A nanobody against a DUF721 domain protein from Bacteroidales

A surface built largely from helices poses a problem of fit. Most of its backbone is already hydrogen bonded, so a partner must match the shapes of projecting side chains and compensate any polar groups it buries. The site on this DUF721 domain-containing protein from Bacteroidales combined aliphatic residues with a tyrosine, glutamates and a few neutral polar groups. All structures and binding effects described here were computed, and none was measured.

Target sequence: MEKREAKRLSEILPNVVGTVFGTDCQLRILESRAIEFWPEVIGSVAAAYTSDLKFVNGTLIVKVSSPILRHELFMQCAVLVEKLNKKVGEKVVLKILFR

Starting nanobody: EVQLVESGGGLVQAGDSLRLSCTASGRTLSVYIMAWFRQAPGKEREFVSVIIWFDGKTDYADSVRGRFSISADSAKNTVYLQMNSLKPEDTAVYYCAVGSILTNDSPPTEGAYDHWGQGTQVTVSS

This is the structural model for those sequences.
């Protein structure tokens, strides 16, 4: 056992717990914030055509009720990812999938 | 660049009907919202009607609901405003406007629209 045992357990334990449990909690919080910012990012008109937003492994999945709007949003995916992450303040959205 | 040309304005009598046209050129309208606004002398420009191009959903100002009808002809890239039962208070310059479905503004507000026509005069005499 190396230097890890030499550190105080209180300094290591919060980081270990934060990595296993707290990192997941922080990620879910950031993901929820991204979903909350969605209408502001795409506008309230277009947002009315979207539903069932959820994250799977950094991918925000969005149901879009209009095929025409779905195609347009797909063409702007990179811009939407950038705007959404800027609103959250962290890179939480890796990509958006429109279904 | 989108260009909008209104037509169909004129002088009519109260109770008459009139149909305005707004033809768009320069880009596709598939993901656009299109609206009519009007401005009477000495008043602020006000919302009249809006249509969502791709699914035809519409809305109207309360003052015209039931009398005016907005529609679209995708083959001609044209939006129409059918104005029935015209009243002297409908006298105004009517403007066509277009904006993105991705606007952050509410459709009744002018901020929702990127491009505006030059307007067509409608005068309703008593």
């Amino acid at each position: 056992m190396e230097k890890r045992e030499a550190k105080r357990l209180s300094e290591i334990l919060p980081n270990v717990v934060g990595t296993v449990f707290g990192t997941d909690c922080q990620l879910r919080i950031l993901e929820s914030r991204a979903i909350e910012f969605w209408p502001e990012v795409i506008g309230s008109v277009a947002a009315a055509y979207t539903s069932d937003l959820k994250f799977v492994n950094g991918t925000l999945i969005v149901k879009v009720s209009s095929p025409i709007l779905r195609h347009e949003l797909f063409m702007q995916c990179a811009v939407l990812v950038e705007k959404l992450n800027k609103k959250v303040g962290e890179k939480v959205v890796l990509k958006i999938l429109f279904r | 660049e989108v260009q909008l040309v209104e037509s169909g304005g004129g002088l009519v009598q109260a109770g008459d009907s009139l149909r305005l046209s707004c033809t768009a050129s320069g880009r596709t309208l598939s993901v656009y919202i299109m609206a009519w606004f009007r401005q009477a002398p000495g008043k602020e420009r006000e919302f009249v009607s809006v249509i969502i191009w791709f699914d035809g959903k519409t809305d109207y100002a309360d003052s015209v609901r039931g009398r005016f009808s907005i529609s679209a002809d995708s083959a001609k890239n044209t939006v129409y405003l059918q104005m029935n039962s015209l009243k002297p208070e409908d006298t105004a310059v009517y403007y066509c406007a277009v904006g993105s479905i991705l606007t952050n503004d509410s459709p009744p507000t002018e901020g929702a629209y990127d491009h505006w026509g030059q307007g067509t005069q409608v005068t309703v005499s008593s």

Numbering runs sequentially along each chain, without an antibody numbering scheme. In the starting model, the binder's CDR1 loop placed V31 against target E72. In CDR2, I52, F54 and D55 gathered around target Y49, with F54 also reaching S66, I68 and L69. CDR3 laid I101 and P107 on target V45 and L102 on target L73, and hydrogen bonded to the backbone of G43 and A46. Each round applied swaps to the binder of the current lead, initially this design, and was judged against it.

Round 1. Swapping K to F at position 57 and I to F at position 101 was predicted to be strongly deleterious. Binder K57 had only grazed target Y49, whereas I101 had packed on V45 and A46 and shared a backbone hydrogen bond with A46. The variant could not be placed reliably on the target. A rigid ring may have been too bulky at 101, but neither swap was tested alone.

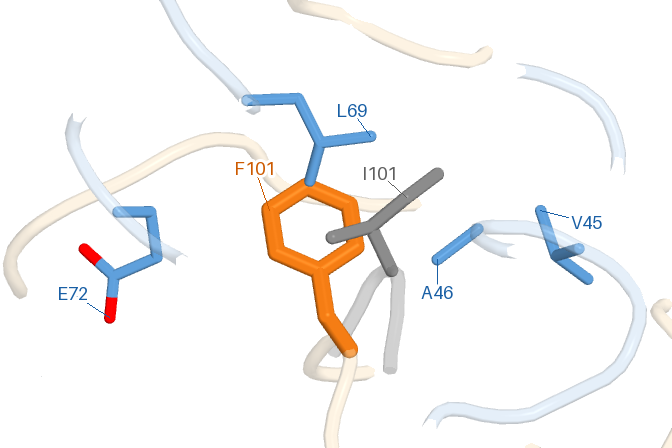
I to F at position 101, overlaid on the earlier pose near target V45, A46, L69 and E72, with the old side chain gray, the new one orange and target residues blue. The close-ups each come from a single predicted structure, whose polar contacts are dashed; only those that persist from model to model count as bonds in the text.

Round 2. Together, V to L at position 31, I to V at position 52 and P to Y at position 108 were predicted to be beneficial. The longer L31 kept target E72 and added I68, while the shorter V52 eased away from Y49. Position 108 had no lasting contact before or after. Binder I33 gained target V45, K57 gained Y49 and N104 bonded to the E40 backbone, although F54 lost I68 and L69, and I101 stopped packing on A46. The credit could not be divided, and all three swaps entered the current lead.

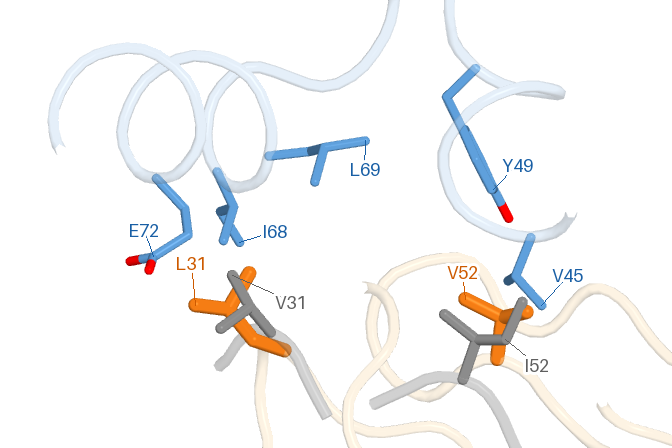
V to L at position 31 and I to V at position 52, with target V45, Y49, I68, L69 and E72.

Round 3. The combination of D to E at position 55, K to R at position 57 and T to L at position 103 was predicted to be severely deleterious. Binder D55 and K57 had both packed on target Y49, D55 with a hydrogen bond, and T103 had skimmed I42 through V45. No dependable pose emerged. Glutamate keeps the charge but extends its reach, which may have upset that bond.

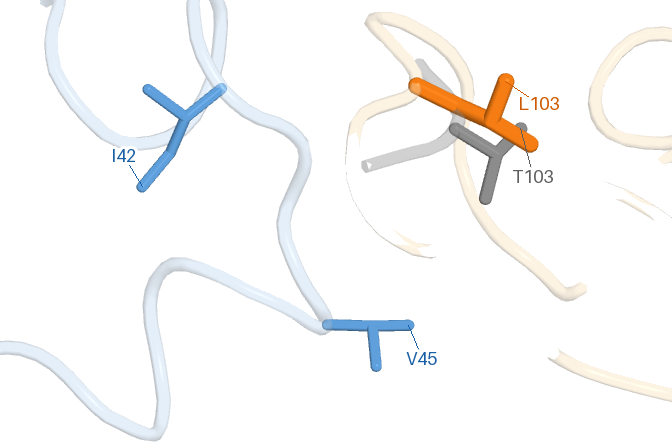
T to L at position 103, beside target I42 and V45.

Round 4. V to M at position 52, K to Y at position 57 and L to F at position 102 were predicted to be neutral as a set. Binder M52 packed on target V45, and F102 on A46, L69 and E72, where their predecessors had made only light contact. Y57 loosened from target Y49. Despite further contacts from binder I101 and T103, the fuller interface brought no net advantage, and the current lead stayed.

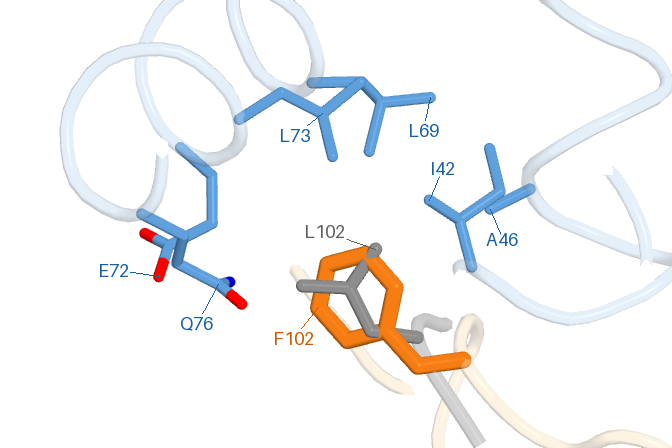
L to F at position 102, among target I42, A46, L69, E72, L73 and Q76.

Round 5. A single swap, P to V at position 107, was predicted to be strongly deleterious. Valine still packed on target V45, but binder I33 lost that residue and N104 lost its bond to the E40 backbone. Proline restricts backbone rotation, so it probably held CDR3 in a shape that supported contacts elsewhere.

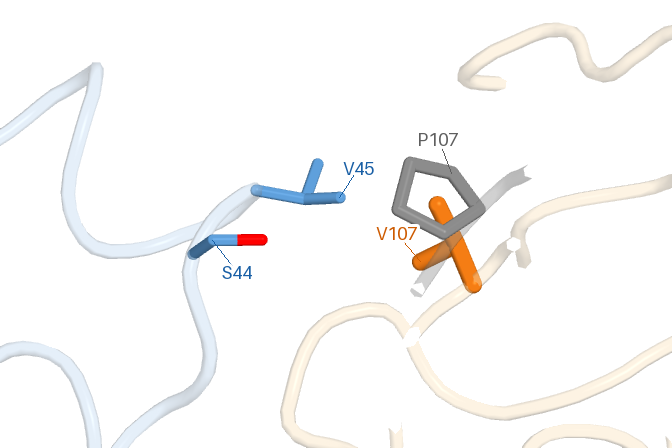
P to V at position 107, next to target S44 and V45.

Round 6. Changing N to T at position 104 was predicted to be beneficial. Binder N104 had hydrogen bonded to the backbone of target E40 and V41, whereas threonine merely brushed E40 through G43. The contacts did not explain the gain, though a hydrogen bond can be worth little when it replaces one to water. T104 joined the current lead.

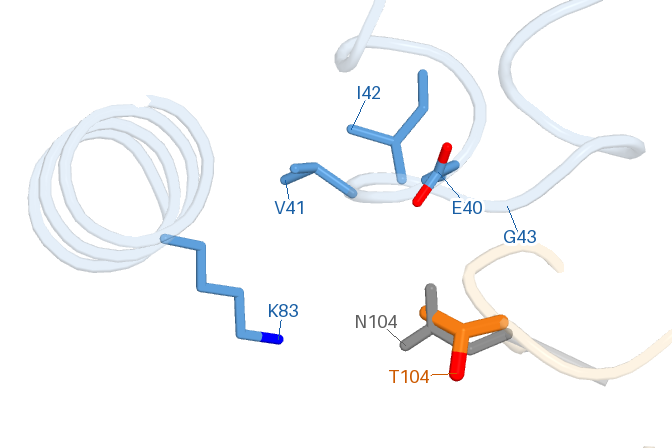
N to T at position 104, with target E40, V41, I42, G43 and K83.

Round 7. The prediction for F to I at position 54, T to I at position 103 and G to A at position 111 was deleterious. Binder I54 kept target Y49 and S66, I103 remained peripheral near I42 and G43, and position 111 stayed out of steady contact. Binder S30 lost target I68, while V52 gained Y49 and I101 gained A46. These mixed shifts pointed to no single cause.

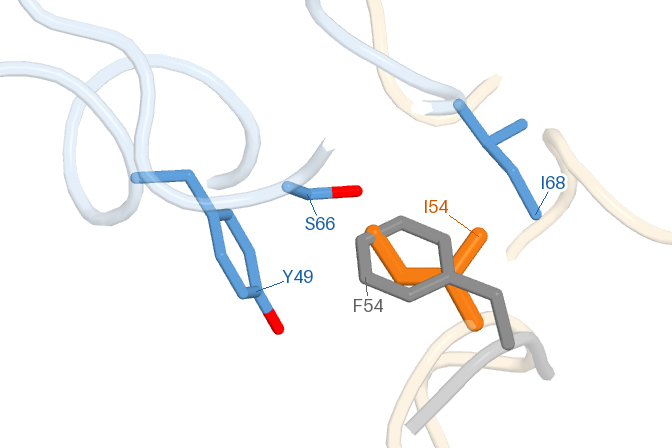
F to I at position 54, near target Y49, S66 and I68.

Round 8. Pairing L to I at position 31 with V to N at position 52 was predicted to be highly deleterious. Binder L31 had packed on target I68 and E72, and V52 had lain loosely by V45 and Y49. The model found no convincing placement for the variant. Branching nearer the backbone at 31, or a polar amide beside nonpolar groups at 52, could have been responsible.

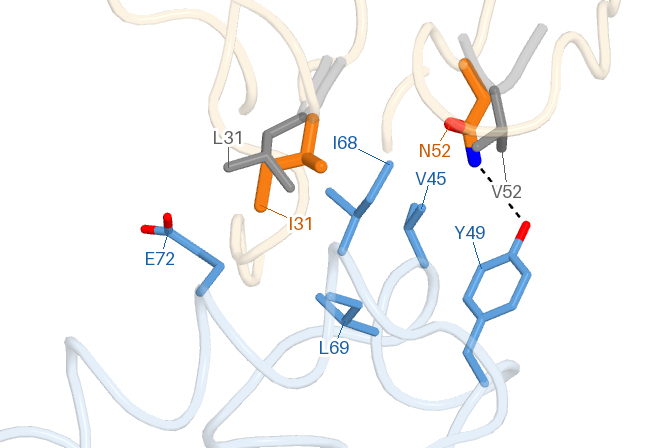
L to I at position 31 and V to N at position 52, with target V45, Y49, I68, L69 and E72.

Round 9. I to V at position 33, D to N at position 55 and P to L at position 107 were jointly predicted to be severely deleterious. Binder I33 and P107 had both rested on target V45, and D55 had bonded to Y49. The new pose was too uncertain to interpret. Given round 5, losing the proline may have been enough, so the other swaps could not be judged.

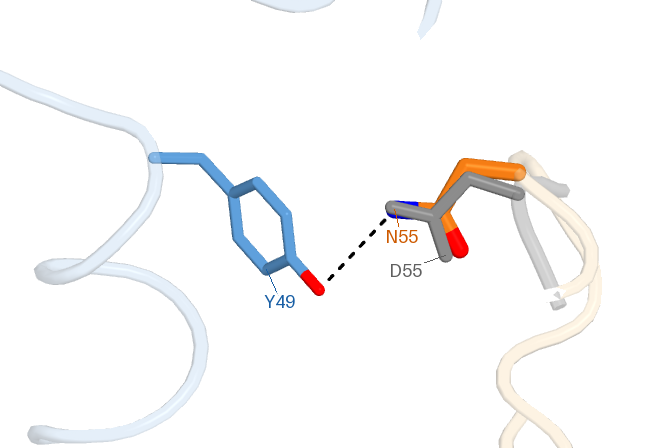
D to N at position 55, beside target Y49.

Round 10. With K to T at position 57 and L to Y at position 102, the predicted effect was deleterious. Binder Y102 replaced glancing contacts with packing on target A46, L69 and L73 and a hydrogen bond to Q76. However, the short T57 scarcely reached target Y49, and binder S30 and L31 both lost I68. Gains in CDR3 seemed to have been outweighed in the other loops.

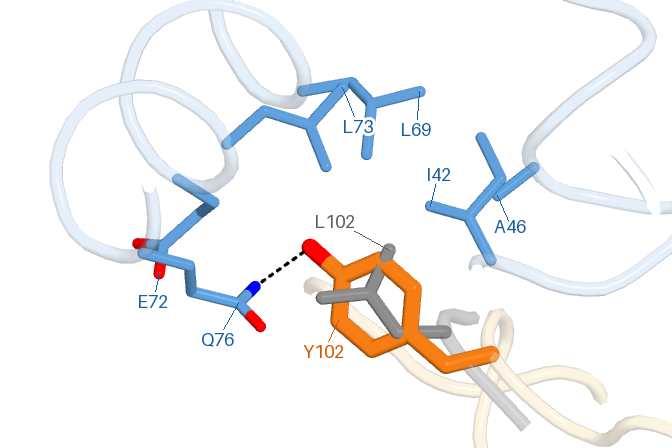
L to Y at position 102, among target I42, A46, L69, E72, L73 and Q76.

Round 11. Swapping F to Y at position 54, K to Y at position 57 and P to N at position 107 was predicted to be strongly deleterious. The original residues had covered target Y49, S66 and V45, and their replacements yielded no trustworthy complex. Y57 had appeared in a neutral variant, so suspicion fell more on the missing proline or the added hydroxyl at 54.

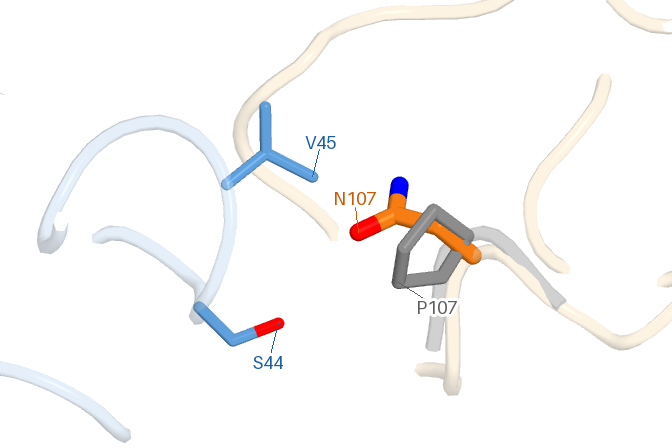
P to N at position 107, overlaid on the earlier pose by target S44 and V45.

Round 12. On its own, L to I at position 102 was predicted to be deleterious. Isoleucine packed on target I42, L69, E72 and L73, which leucine had touched only lightly. Closer contact thus did not account for the outcome. Branching next to the backbone may have strained the loop.

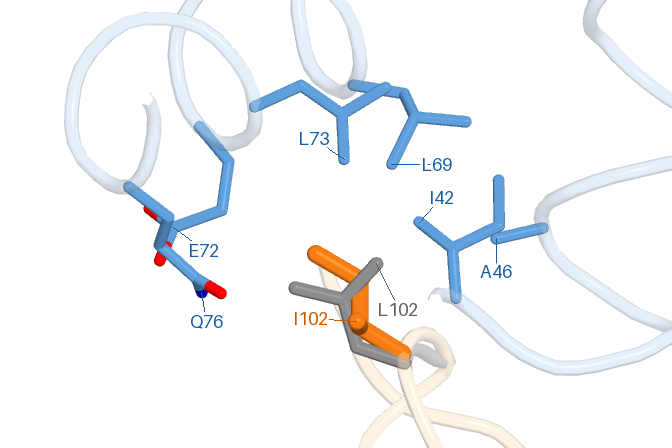
L to I at position 102, with target I42, A46, L69, E72, L73 and Q76.

Round 13. Replacing F with P at position 54 was predicted to be sharply deleterious. Phenylalanine had packed on target Y49 and S66, but proline made no persistent contact. Binder S30 also lost target I68, and new packing by L31 and V52 did not compensate. Proline probably lacked the reach and may also have distorted CDR2.

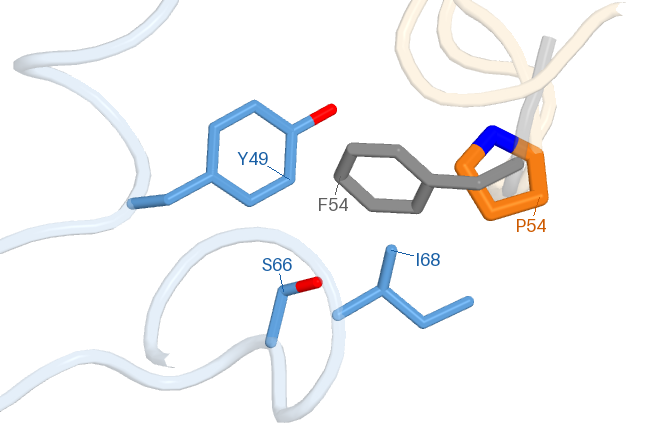
F to P at position 54, near target Y49, S66 and I68.

Round 14. The swap of T to D at position 104 was predicted to be deleterious. Both residues lay lightly against target E40, V41 and G43, though aspartate no longer touched I42. A negative charge near target E40 and backbone carbonyl oxygens was a plausible source of repulsion.

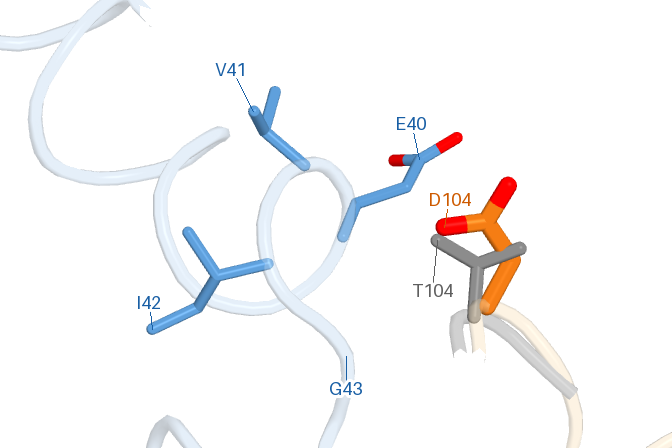
T to D at position 104, beside target E40, V41, I42 and G43.

Round 15. Y to H at position 32 and F to M at position 54 were together predicted to be beneficial. Position 32 had no steady target contact in either form, and M54 preserved the packing on target Y49 and S66. Binder L31 gained target L69 and I101 made its backbone bond to A46, while S30 lost I68. Flexible methionine may have let the loops settle better, but an indirect effect of H32 remained possible. Both passed into the current lead.

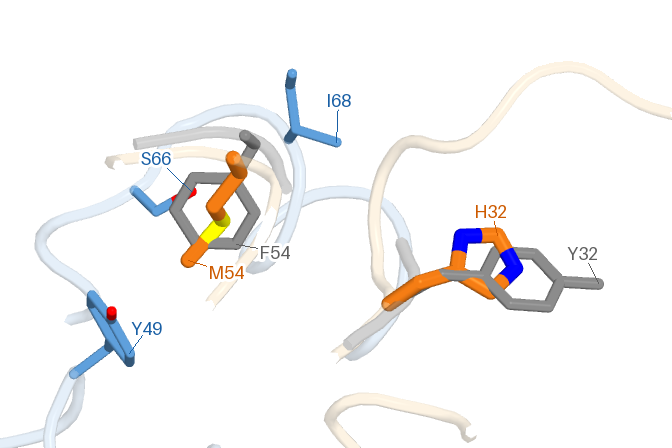
F to M at position 54 and Y to H at position 32, with target Y49, S66 and I68.

Round 16. M to I at position 54, T to I at position 103 and G to A at position 111 were predicted to be deleterious in combination. Binder I54 held target Y49 but lost S66, I103 lost its faint touch on S44, and A111 made no steady contact. Binder V52 gained Y49. The result echoed round 7, again without separating the three swaps.

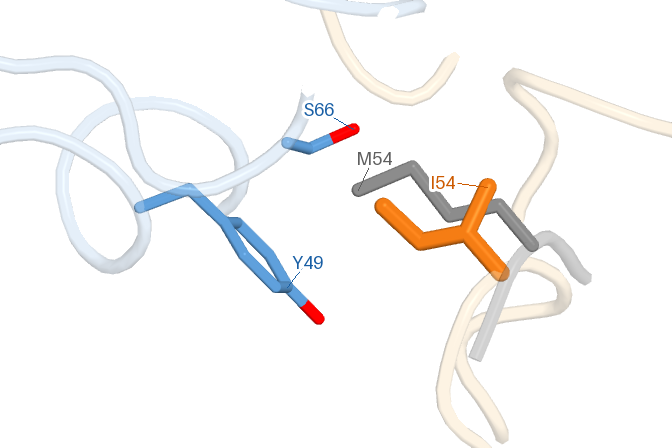
M to I at position 54, near target Y49 and S66.

Round 17. For T to D at position 103, the predicted effect was deleterious. Threonine had skimmed target I42, G43 and S44, whereas D103 formed a backbone-to-backbone hydrogen bond with I42. Binder I101 and L102 also gained packing on target L69. The cost of partly shielding a carboxylate from water may have exceeded these gains.

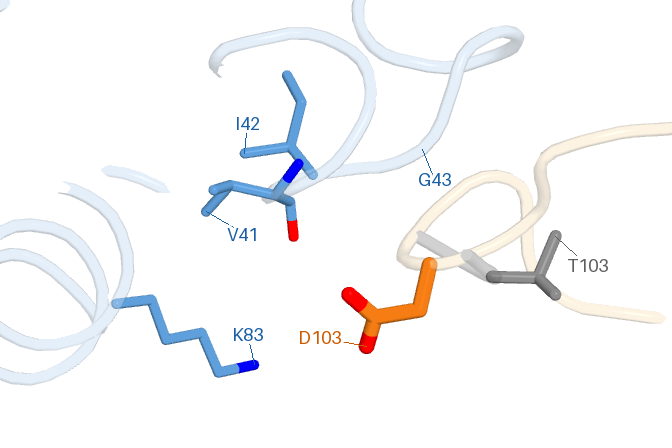
T to D at position 103, with target V41, I42, G43 and K83.

Round 18. Exchanging V for P at position 52 was predicted to be deleterious. Proline still grazed target Y49 but no longer V45. Nearby, binder D55 lost its packing and side-chain hydrogen bond with Y49 and bonded through its backbone instead. The ring probably reshaped CDR2, disturbing a neighbor's contacts.

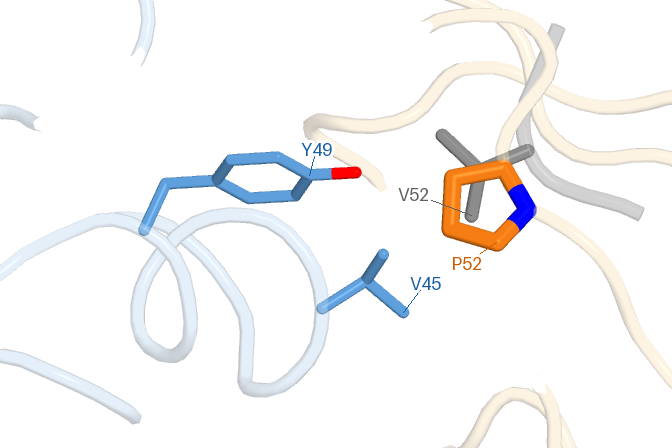
V to P at position 52, beside target V45 and Y49.

Round 19. L to R at position 31 with P to K at position 107 was predicted to be strongly deleterious. Binder R31 formed a salt bridge with target E72 but gave up I68 and L69. K107 still packed on target V45, yet binder I101 lost its backbone bond to A46. The ion pair apparently could not offset the combined loss of nonpolar packing and proline.

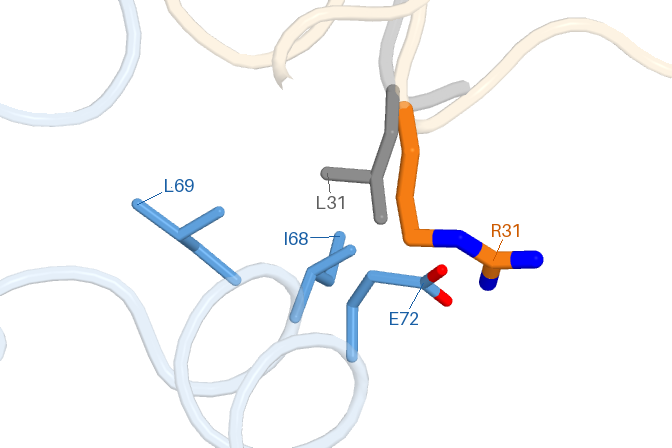
L to R at position 31, with target I68, L69 and E72.

The best design overall came from round 15 and carried L31, H32, V52, M54, T104 and Y108. It was predicted to bind far better than the starting nanobody, with a confidently modelled interface.

Final nanobody: EVQLVESGGGLVQAGDSLRLSCTASGRTLSLHIMAWFRQAPGKEREFVSVIVWMDGKTDYADSVRGRFSISADSAKNTVYLQMNSLKPEDTAVYYCAVGSILTTDSPYTEGAYDHWGQGTQVTVSS

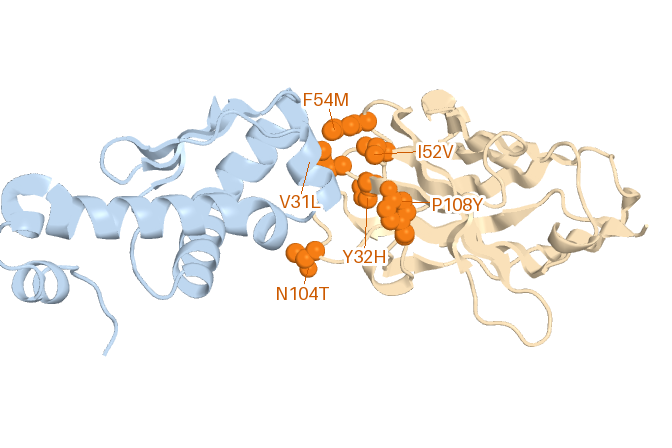
The final complex, with the target pale blue, the binder pale orange and side chains that differ from the start as orange spheres.

On this target, the predictions favored nonpolar coverage anchored by a few hydrogen bonds. Target V45 was enclosed by binder I33, I101 and P107, with I101 also bonding to the A46 backbone. Target Y49 was met by I101, a long nonpolar residue at 54 and the hydrogen bond of D55. Leucine at 31 spanned target I68, L69 and E72. Of these positions, 31, 33, 55 and 101 were changed only alongside others, so their preferences were less certain.

The predictions also favored keeping proline at 107, since every variant lacking it fared far worse, along with leucine at 102 and small, uncharged threonines at 103 and 104. They argued against proline at 52 or 54, isoleucine at 102 and aspartate at 103 or 104, and against assuming that an extra contact or salt bridge would improve binding.